# Editing a minibinder against a TetR-family regulator

The target, a TetR-family transcriptional regulator from Bacillota (possibly a single domain of it): MRRKNLDHELIQGYIEEALFKLMEKKDFEKISVGEIAEVAGVHRATFYRHFTSKEDVVVQYLSNLLTSSQDQALLKINFKAYILPVFQTLYDHKREMLCIHHAHLSSLLSHVLEDYFDFHELSLPTEKQSHLDQEDYAMAYRIGGIYFCLVLWLCHDMGETPEEMAQMAASL

The starting design, an 83-residue minibinder: VTDAALREGKELLRERLRRAKRGFRDDPEAMARFRREIRAAYEVFARYRRARGYSEADLQEFLRDADEFSDEEFLDTVEGFLA

This is the structural model for those sequences.
């Protein structure tokens, strides 16, 4: 029985929407957990059951959007096809992405991208042996480049299409 | 502190949570000790969330809000955090 999981996701969705509604009206810095809870129709205690802070709401929102579902083999074979879903997903949520950008929270995307590319498993081994080669550093370079391309895209109100973004990222 | 160490710390606190839930109405001093333990744990966990934007102000907001919670509301909040 997974009714508790469905209720959990619904409550998280109410809190997320409440936060984005408030972000359209006032500075993120001035938004309180109490205000978010009130708009979401939940108690403050319920907010803290799900999130540690208002920033955590944004982090979990982004992490859930960019859950890696791609075949990692595409990373080597067809990078454009690998990265296009990232741009498409962010574009489909343009309203929220622009809210996050205007709140100066775009740096949270870097951590989500690291998880998406499974960067910590590829580049920062916990094993004894690891002398990283040029390919390892090339991937780190590419992830960093994609992050700043996303920031530029946000700065220009996401004017390029996801296809244009994926094509540019694949050419770099 | 690793993610594994954080998971182990949360598991140890879950047993203390179960004990608090069974007895908080009958033992106010045990509940007060539990609230202090949880406050200390939240301060430790906050250190590992700074990279994701968790600030000292966010911690203090939680602690102020939690001071206003009933014992039942507080236990419910902690149950979600430790889940």
């Amino acid at each position: 029985m997974r009714r508790k999981n469905l209720d959990h996701e619904l409550i998280q969705g109410y809190i997320e929407e409440a936060l984005f509604k408030l972000m359209e009206k006032k500075d993120f810095e001035k938004i309180s957990v109490g205000e978010i809870a009130e708009v979401a129709g939940v108690h403050r205690a319920t907010f803290y059951r799900h999130f540690t802070s208002k920033e955590d709401v944004v982090v979990q929102y982004l992490s859930n959007l960019l859950t890696s579902s791609q075949d990692q083999a595409l990373l080597k074979i067809n990078f454009k096809a690998y990265i296009l879903p990232v741009f498409q997903t962010l574009y489909d949520h343009k309203r929220e992405m622009l809210c996050i950008h205007h709140a100066h929270l775009s740096s949270l995307l870097s951590h989500v991208l690291e998880d998406y590319f499974d960067f910590h498993e590829l580049s920062l081994p916990t094993e004894k042996q690891s002398h990283l080669d040029q390919e390892d550093y090339a991937m780190a370079y590419r992830i960093g480049g994609i992050y700043f391309c996303l920031v530029l895209w946000l700065c220009h109100d996401m004017g390029e299409t996801p296809e244009e973004m994926a094509q540019m990222a694949a050419s770099l | 502190v690793t993610d594994a160490a954080l998971r182990e710390g949360k598991e140890l606190l879950r047993e203390r949570l179960r004990r608090a839930k069974r007895g908080f109405r009958d033992d106010p001093e045990a509940m007060a000790r539990f609230r202090r333990e949880i406050r200390a744990a939240y301060e430790v966990f906050a250190r590992y969330r700074r990279a994701r934007g968790y600030s000292e102000a966010d911690l203090q907001e939680f602690l102020r809000d939690a001071d206003e919670f009933s014992d039942e509301e507080f236990l419910d909040t902690v149950e979600g955090f430790l889940a």

The site on the target was mostly helical. It included V33, the stretch from H43 to V59, and a separate patch around L108 and H111. All structures and changes in binding described here came from calculation, not experiment. Each trial edited the best design so far, called the reference, and was compared with it. Edits always name binder residues.

## Trial 1: F62V/T77F

Binder F62 (helix 3) and T77 (helix 4) both lay against target Y48, and T77 also hydrogen-bonded to the backbone of target A45. The variant was predicted to bind far worse, and no reliable pose emerged. Phenylalanine may have been too bulky for position 77, though the edits were not separated.

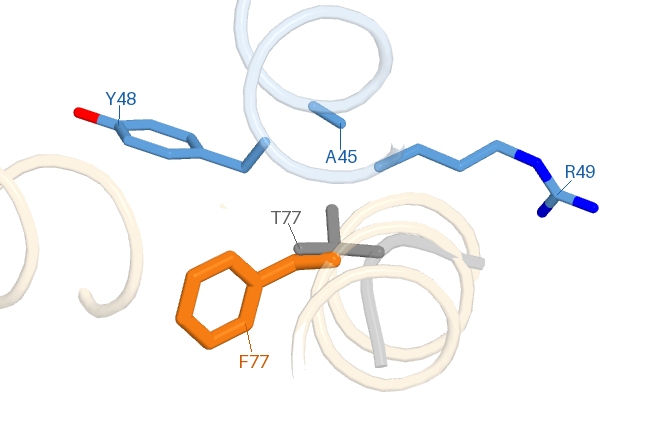
T77F near target A45, Y48 and R49, with the old side chain in gray, the new one in orange and target residues in blue. Here and below, any dashes link polar atoms that lie close in one sampled model; the description keeps to bonds found in a majority of the models.

## Trial 2: R52Y/E61D

Binder R52 (helix 2) formed a salt bridge with target D115, while E61 (helix 3) touched target V33 and hydrogen-bonded to its backbone. The calculation strongly disfavored the pair and left the pose uncertain. Tyrosine lacks arginine's charge, and the shorter aspartate may not have reached V33.

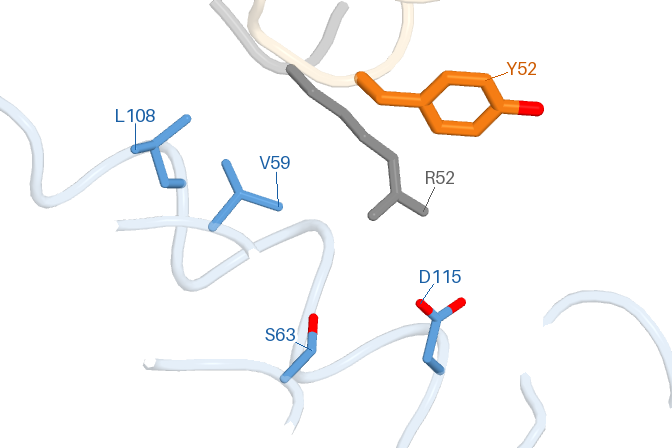
R52Y overlaid on the earlier pose, near target L108 and D115.

## Trial 3: R49S/R52H

Both arginines sat on binder helix 2, R49 against target T52 and R52 paired with target D115. Predicted binding was much worse, with no dependable placement. Shorter, largely uncharged side chains probably could not span the same gaps.

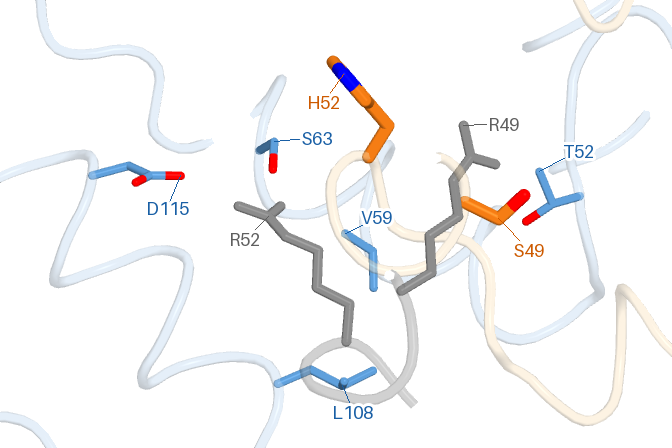
R49S/R52H overlaid on the earlier pose, near target T52 and D115.

## Trial 4: F62Y/D65G

Binder F62 touched target Y48. One turn along, D65 hydrogen-bonded to that tyrosine and formed a salt bridge with target R44. This variant was heavily disfavored by the calculation and could not be placed with confidence. Glycine removes the carboxylate and tends to destabilize helices, making D65G the likelier cause.

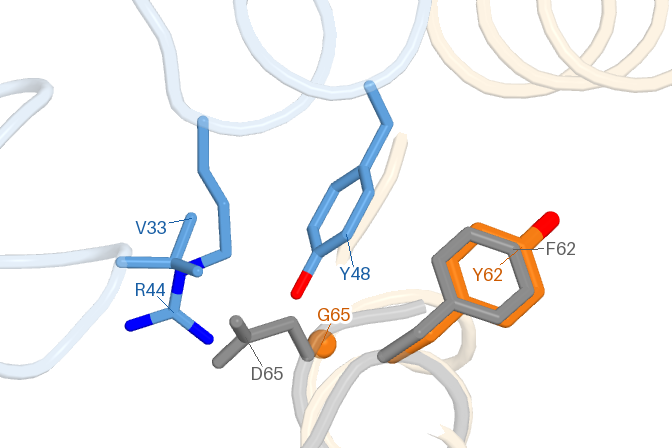
F62Y/D65G near target V33, R44 and Y48.

## Trial 5: F62L/E68Y

On binder helix 3, F62 met target Y48 and E68 formed a salt bridge with target R44. The design was predicted to bind far worse, without a clear pose. Leucine stays hydrophobic, so losing the acid beside R44 may have mattered more.

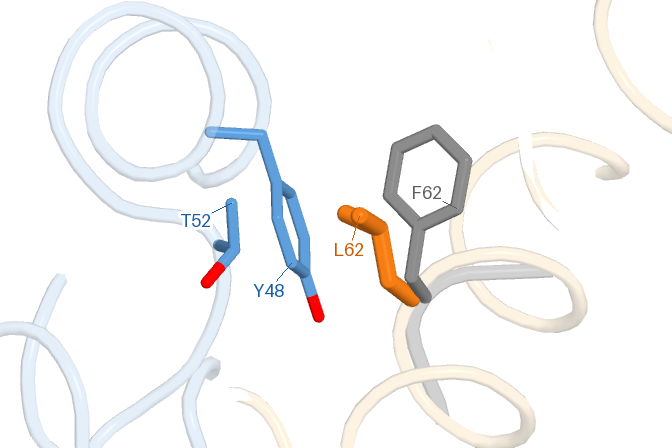
F62L overlaid on the earlier pose, near target Y48 and T52.

## Trial 6: R52I/F69E

Binder R52 paired with target D115, and F69, in the loop after helix 3, rested on target R44, A45 and Y48. The calculation strongly disfavored these edits, giving no trustworthy complex. Replacing a well-packed ring with a charge was probably costly, as losing the arginine may also have been.

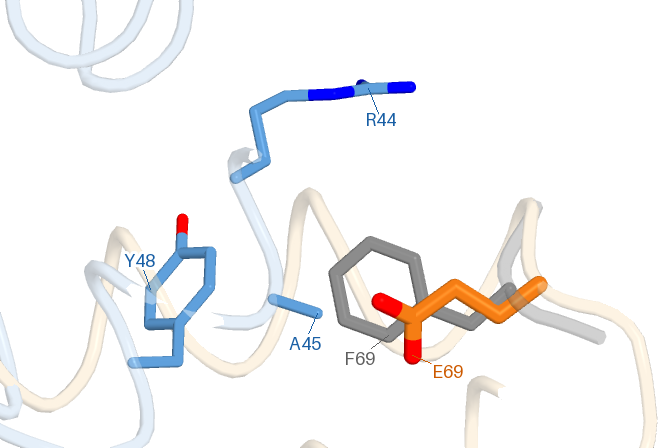
F69E overlaid on the earlier pose, near target R44, A45 and Y48.

## Trial 7: D65F/T77D

Binder D65 made polar contacts with target R44 and Y48, and T77 met target A45 and Y48. Predicted binding fell sharply and the pose was unresolved. Phenylalanine cannot make the aspartate's bonds, and a charge at 77 may have suited its largely nonpolar neighbors poorly.

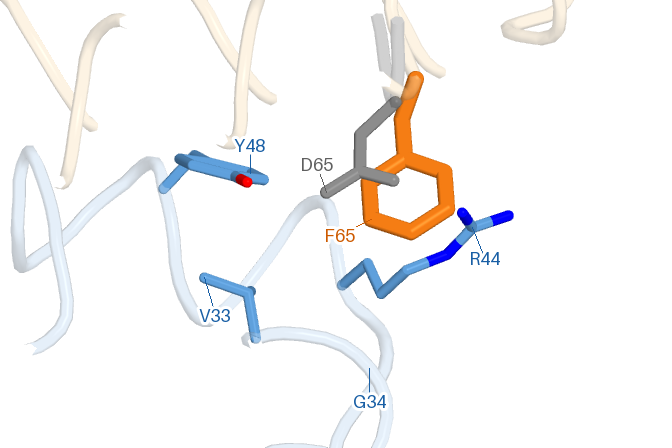
D65F overlaid on the earlier pose, near target R44 and Y48.

## Trial 8: A51Y/E68Q

The backbone of binder A51 (helix 2) hydrogen-bonded to target H111, and E68 paired with target R44. The variant was predicted to bind much worse, and its placement was unreliable. Tyrosine may have crowded the H111 patch, while glutamine kept glutamate's shape but not its charge.

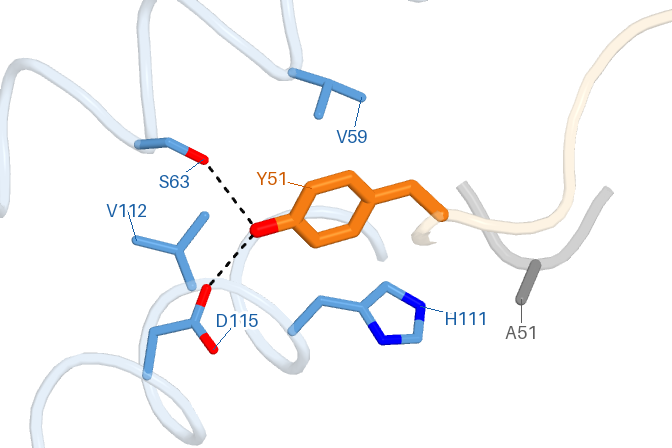
A51Y near target H111, V112 and D115.

## Trial 9: E68D/F69E

Binder E68 and F69 both contacted target R44, with F69 also covering target A45 and Y48. The pair was strongly disfavored by the calculation, with no credible pose. Extra negative charge near R44 apparently could not make up for a lost ring and a shortened acid.

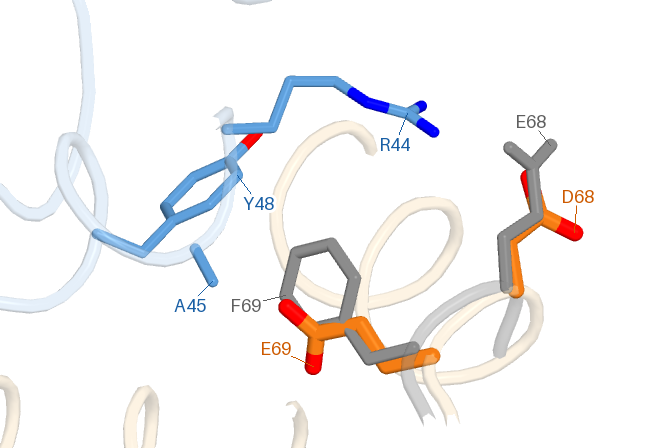
E68D/F69E overlaid on the earlier pose, near target R44, A45 and Y48.

## Trial 10: D58S/F62Y

Binder D58 (helix 3) touched target S53 and sat close to the like charge of target E55, while F62 lay on target Y48. The variant was predicted to bind better and became the reference. S58 hydrogen-bonded to E55, and Y62 kept the Y48 contact. Binder Y54 shifted from target T52 toward E55 and D56, and binder R52 settled against target H111. Turning a repulsion into a hydrogen bond was the likeliest benefit, although D58S was not tested alone.

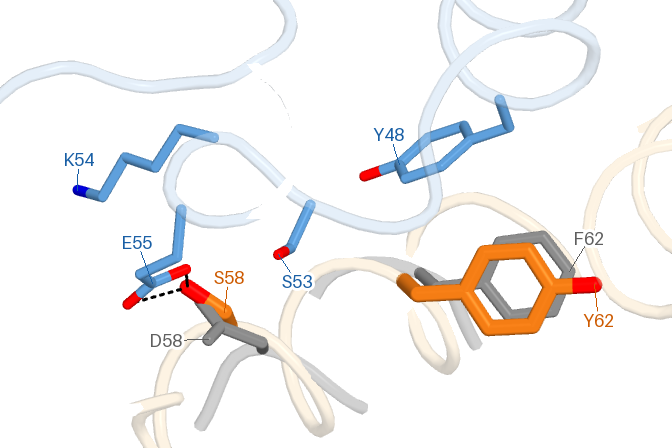
D58S/F62Y near target Y48, S53 and E55.

## Trial 11: D76N/F81M

In the new reference, binder D76 and F81 (helix 4) only grazed target R49 and T52, respectively. Predicted binding was about the same, so the reference stayed. N76 made a backbone hydrogen bond with target R49, M81 remained peripheral, and binder Y42 met target T52. These gains may have been offset elsewhere, as hydrogen bonds from binder R49 to target T52 and from binder Y54 to target D56 disappeared.

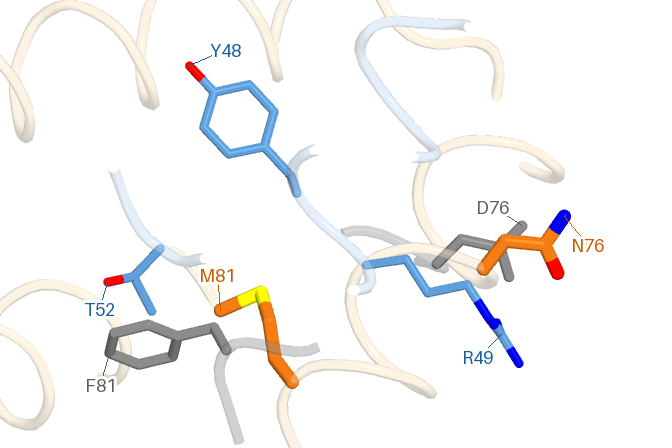
D76N/F81M near target Y48, R49 and T52.

## Trial 12: Y62V/E73S

Binder Y62 lay against target Y48, and E73 (helix 4) against target A45. The calculation neither favored nor disfavored the pair, and it was not kept. V62 still reached Y48, while S73 only brushed A45 and binder T77 lost its packing there. Position 62 thus seemed not to need a ring, which pointed toward T77F as the problem in trial 1.

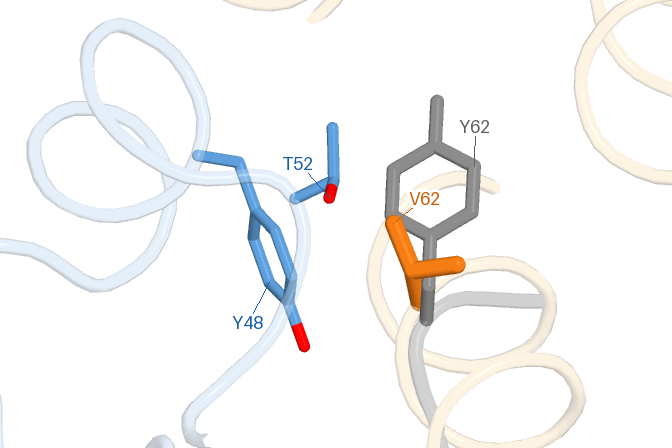
Y62V near target Y48 and T52.

## Trial 13: Y54L/S55Y

In the loop after binder helix 2, Y54 covered target E55, D56 and V59 and hydrogen-bonded to D56, while S55 hydrogen-bonded to target E55. The variant was predicted to bind far worse. L54 made only glancing contact with target E55 and L108, and Y55 touched E55 without the serine's bonds. Binder R49 and R52 also lost contacts, suggesting that this loop helped seat helix 2.

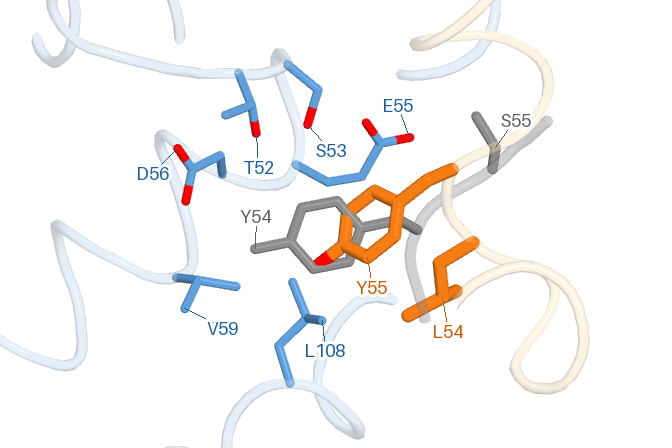
Y54L/S55Y near target E55, D56, V59 and L108.

## Trial 14: R52S/G80Q

Binder R52 rested on target H111, and G80 (helix 4) lay at the fringe of target Y48 and R49. The calculation disfavored the pair. Q80 gained contact with target R49 and a hydrogen bond to the backbone of target H50, but S52 merely skimmed target L108. Binder R49 and Y54 lost their hydrogen bonds to the target. Arginine's reach at 52 was probably worth more than the added contacts.

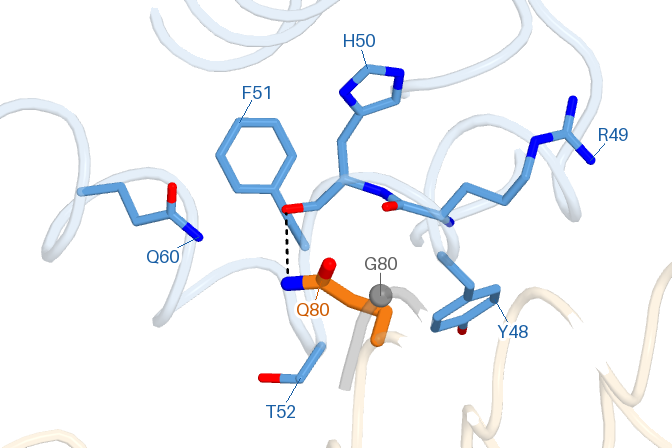
G80Q near target Y48, R49 and H50.

## Trial 15: E61K/E73Q

Binder E61 hydrogen-bonded to the backbone of target V33, and E73 touched target A45. Predicted binding was far worse, with no convincing pose. Since position 73 had tolerated serine, E61K was the stronger suspect: lysine cannot accept a hydrogen bond from a backbone amide.

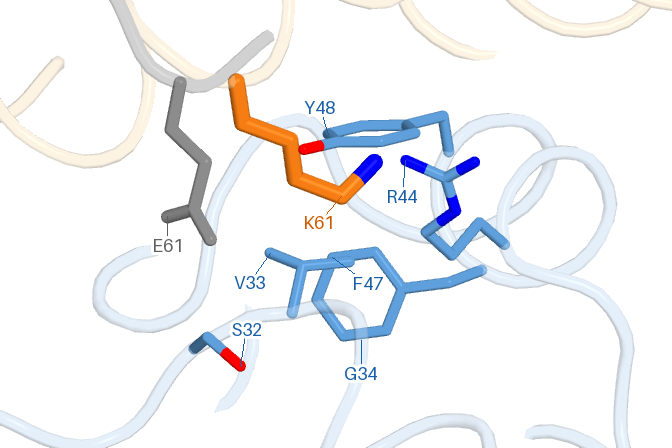
E61K overlaid on the earlier pose, near target S32, V33 and G34.

## Trial 16: G23N/D76E

Binder G23 (helix 1) had no lasting contact with the target, and D76 barely reached target R49. The variant was favored by the calculation and became the reference. N23 stayed clear of the interface, whereas E76 lay against target R49. Glutamate's extra length plausibly helped, though an indirect effect of G23N could not be excluded.

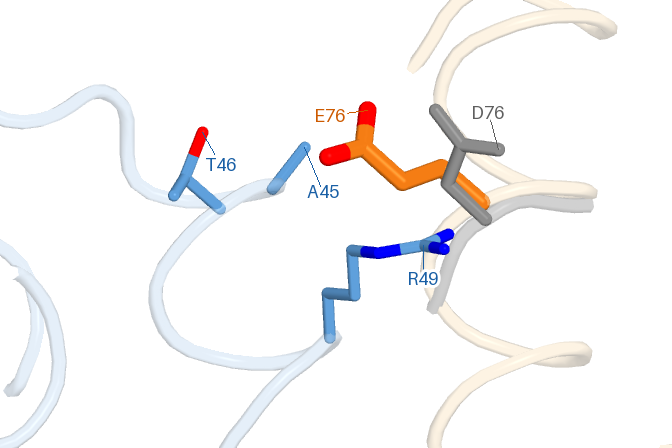
D76E near target A45, T46 and R49.

## Trial 17: Y54F/F69Y

Binder Y54 spanned target E55, D56, V59 and L108, hydrogen-bonding to D56, while F69 sat among target H43, R44, A45 and Y48. The design was predicted to bind much worse and had no well-defined pose. The D56 bond had been lost at little apparent cost in trial 11, so the hydroxyl added in the snug site at 69 may have mattered more than the one removed at 54.

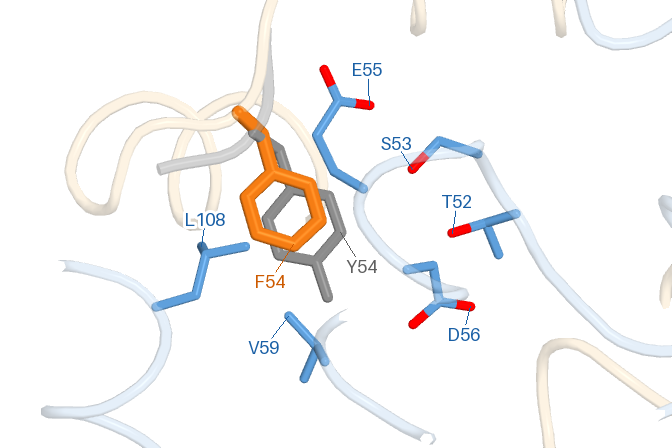
Y54F near target E55, D56, V59 and L108.

## Trial 18: L59A/T77A

Binder L59 (helix 3) made no consistent target contact, and T77 lay against target A45 and Y48. The calculation favored the pair, which became the reference. A59 stayed off the interface and A77 kept the Y48 contact. Binder F45, E73 and E76 gained contacts with target T52, H43 and A45, respectively, although binder Y54 lost its bond to target D56. A smaller residue at 77 may have let helix 4 sit closer, but L59A could also have contributed.

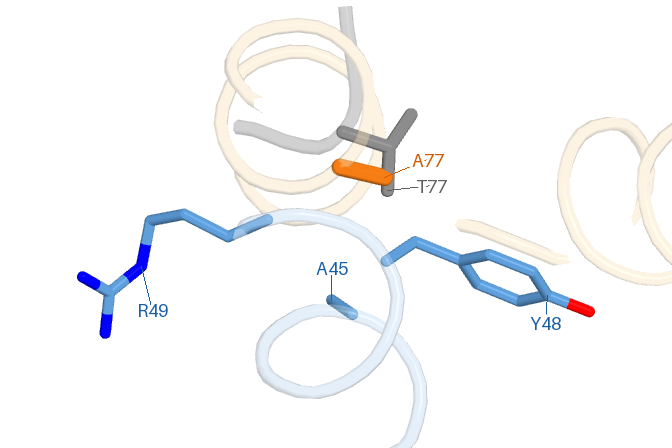
T77A near target A45, Y48 and R49.

## The final design

The best design overall carried G23N/D58S/L59A/F62Y/D76E/T77A: VTDAALREGKELLRERLRRAKRNFRDDPEAMARFRREIRAAYEVFARYRRARGYSEASAQEYLRDADEFSDEEFLEAVEGFLA

It was predicted to bind far better than the starting design, and its modelled interface was confident.

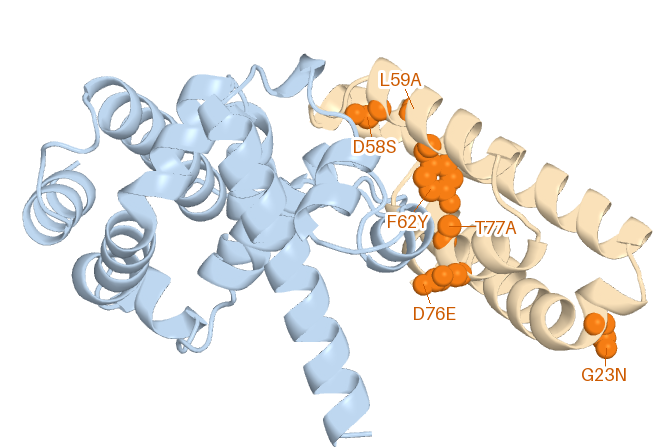
The final complex, with the target in pale blue, the binder in pale orange and side chains that differ from the start as orange spheres.

## What this target wants from a binder

Because edits came in pairs, preferences at single positions are inferences. The predictions favored hydrophobic packing around target A45 and Y48: phenylalanine at binder 69, a small residue at 77, and tyrosine or valine at 62. They favored acids around that core, with binder D65 and E68 facing target R44, E61 at the backbone of target V33, and E76 reaching target T46 and R49.

Near the acidic target E55 and D56, the predictions favored neutral polar residues, namely binder S55 and S58 alongside the ring of Y54. Long arginines were preferred on helix 2, where binder R49 bonded to target T52 and D56 and binder R52 lay on target H111.

The calculation disfavored variants that put bulk at binder 51 or 77, added charge at 77, removed or shortened the acids at 61, 65 or 68, or replaced R52, Y54 or F69, even conservatively. It also suggested avoiding an acid at 58, next to target E55.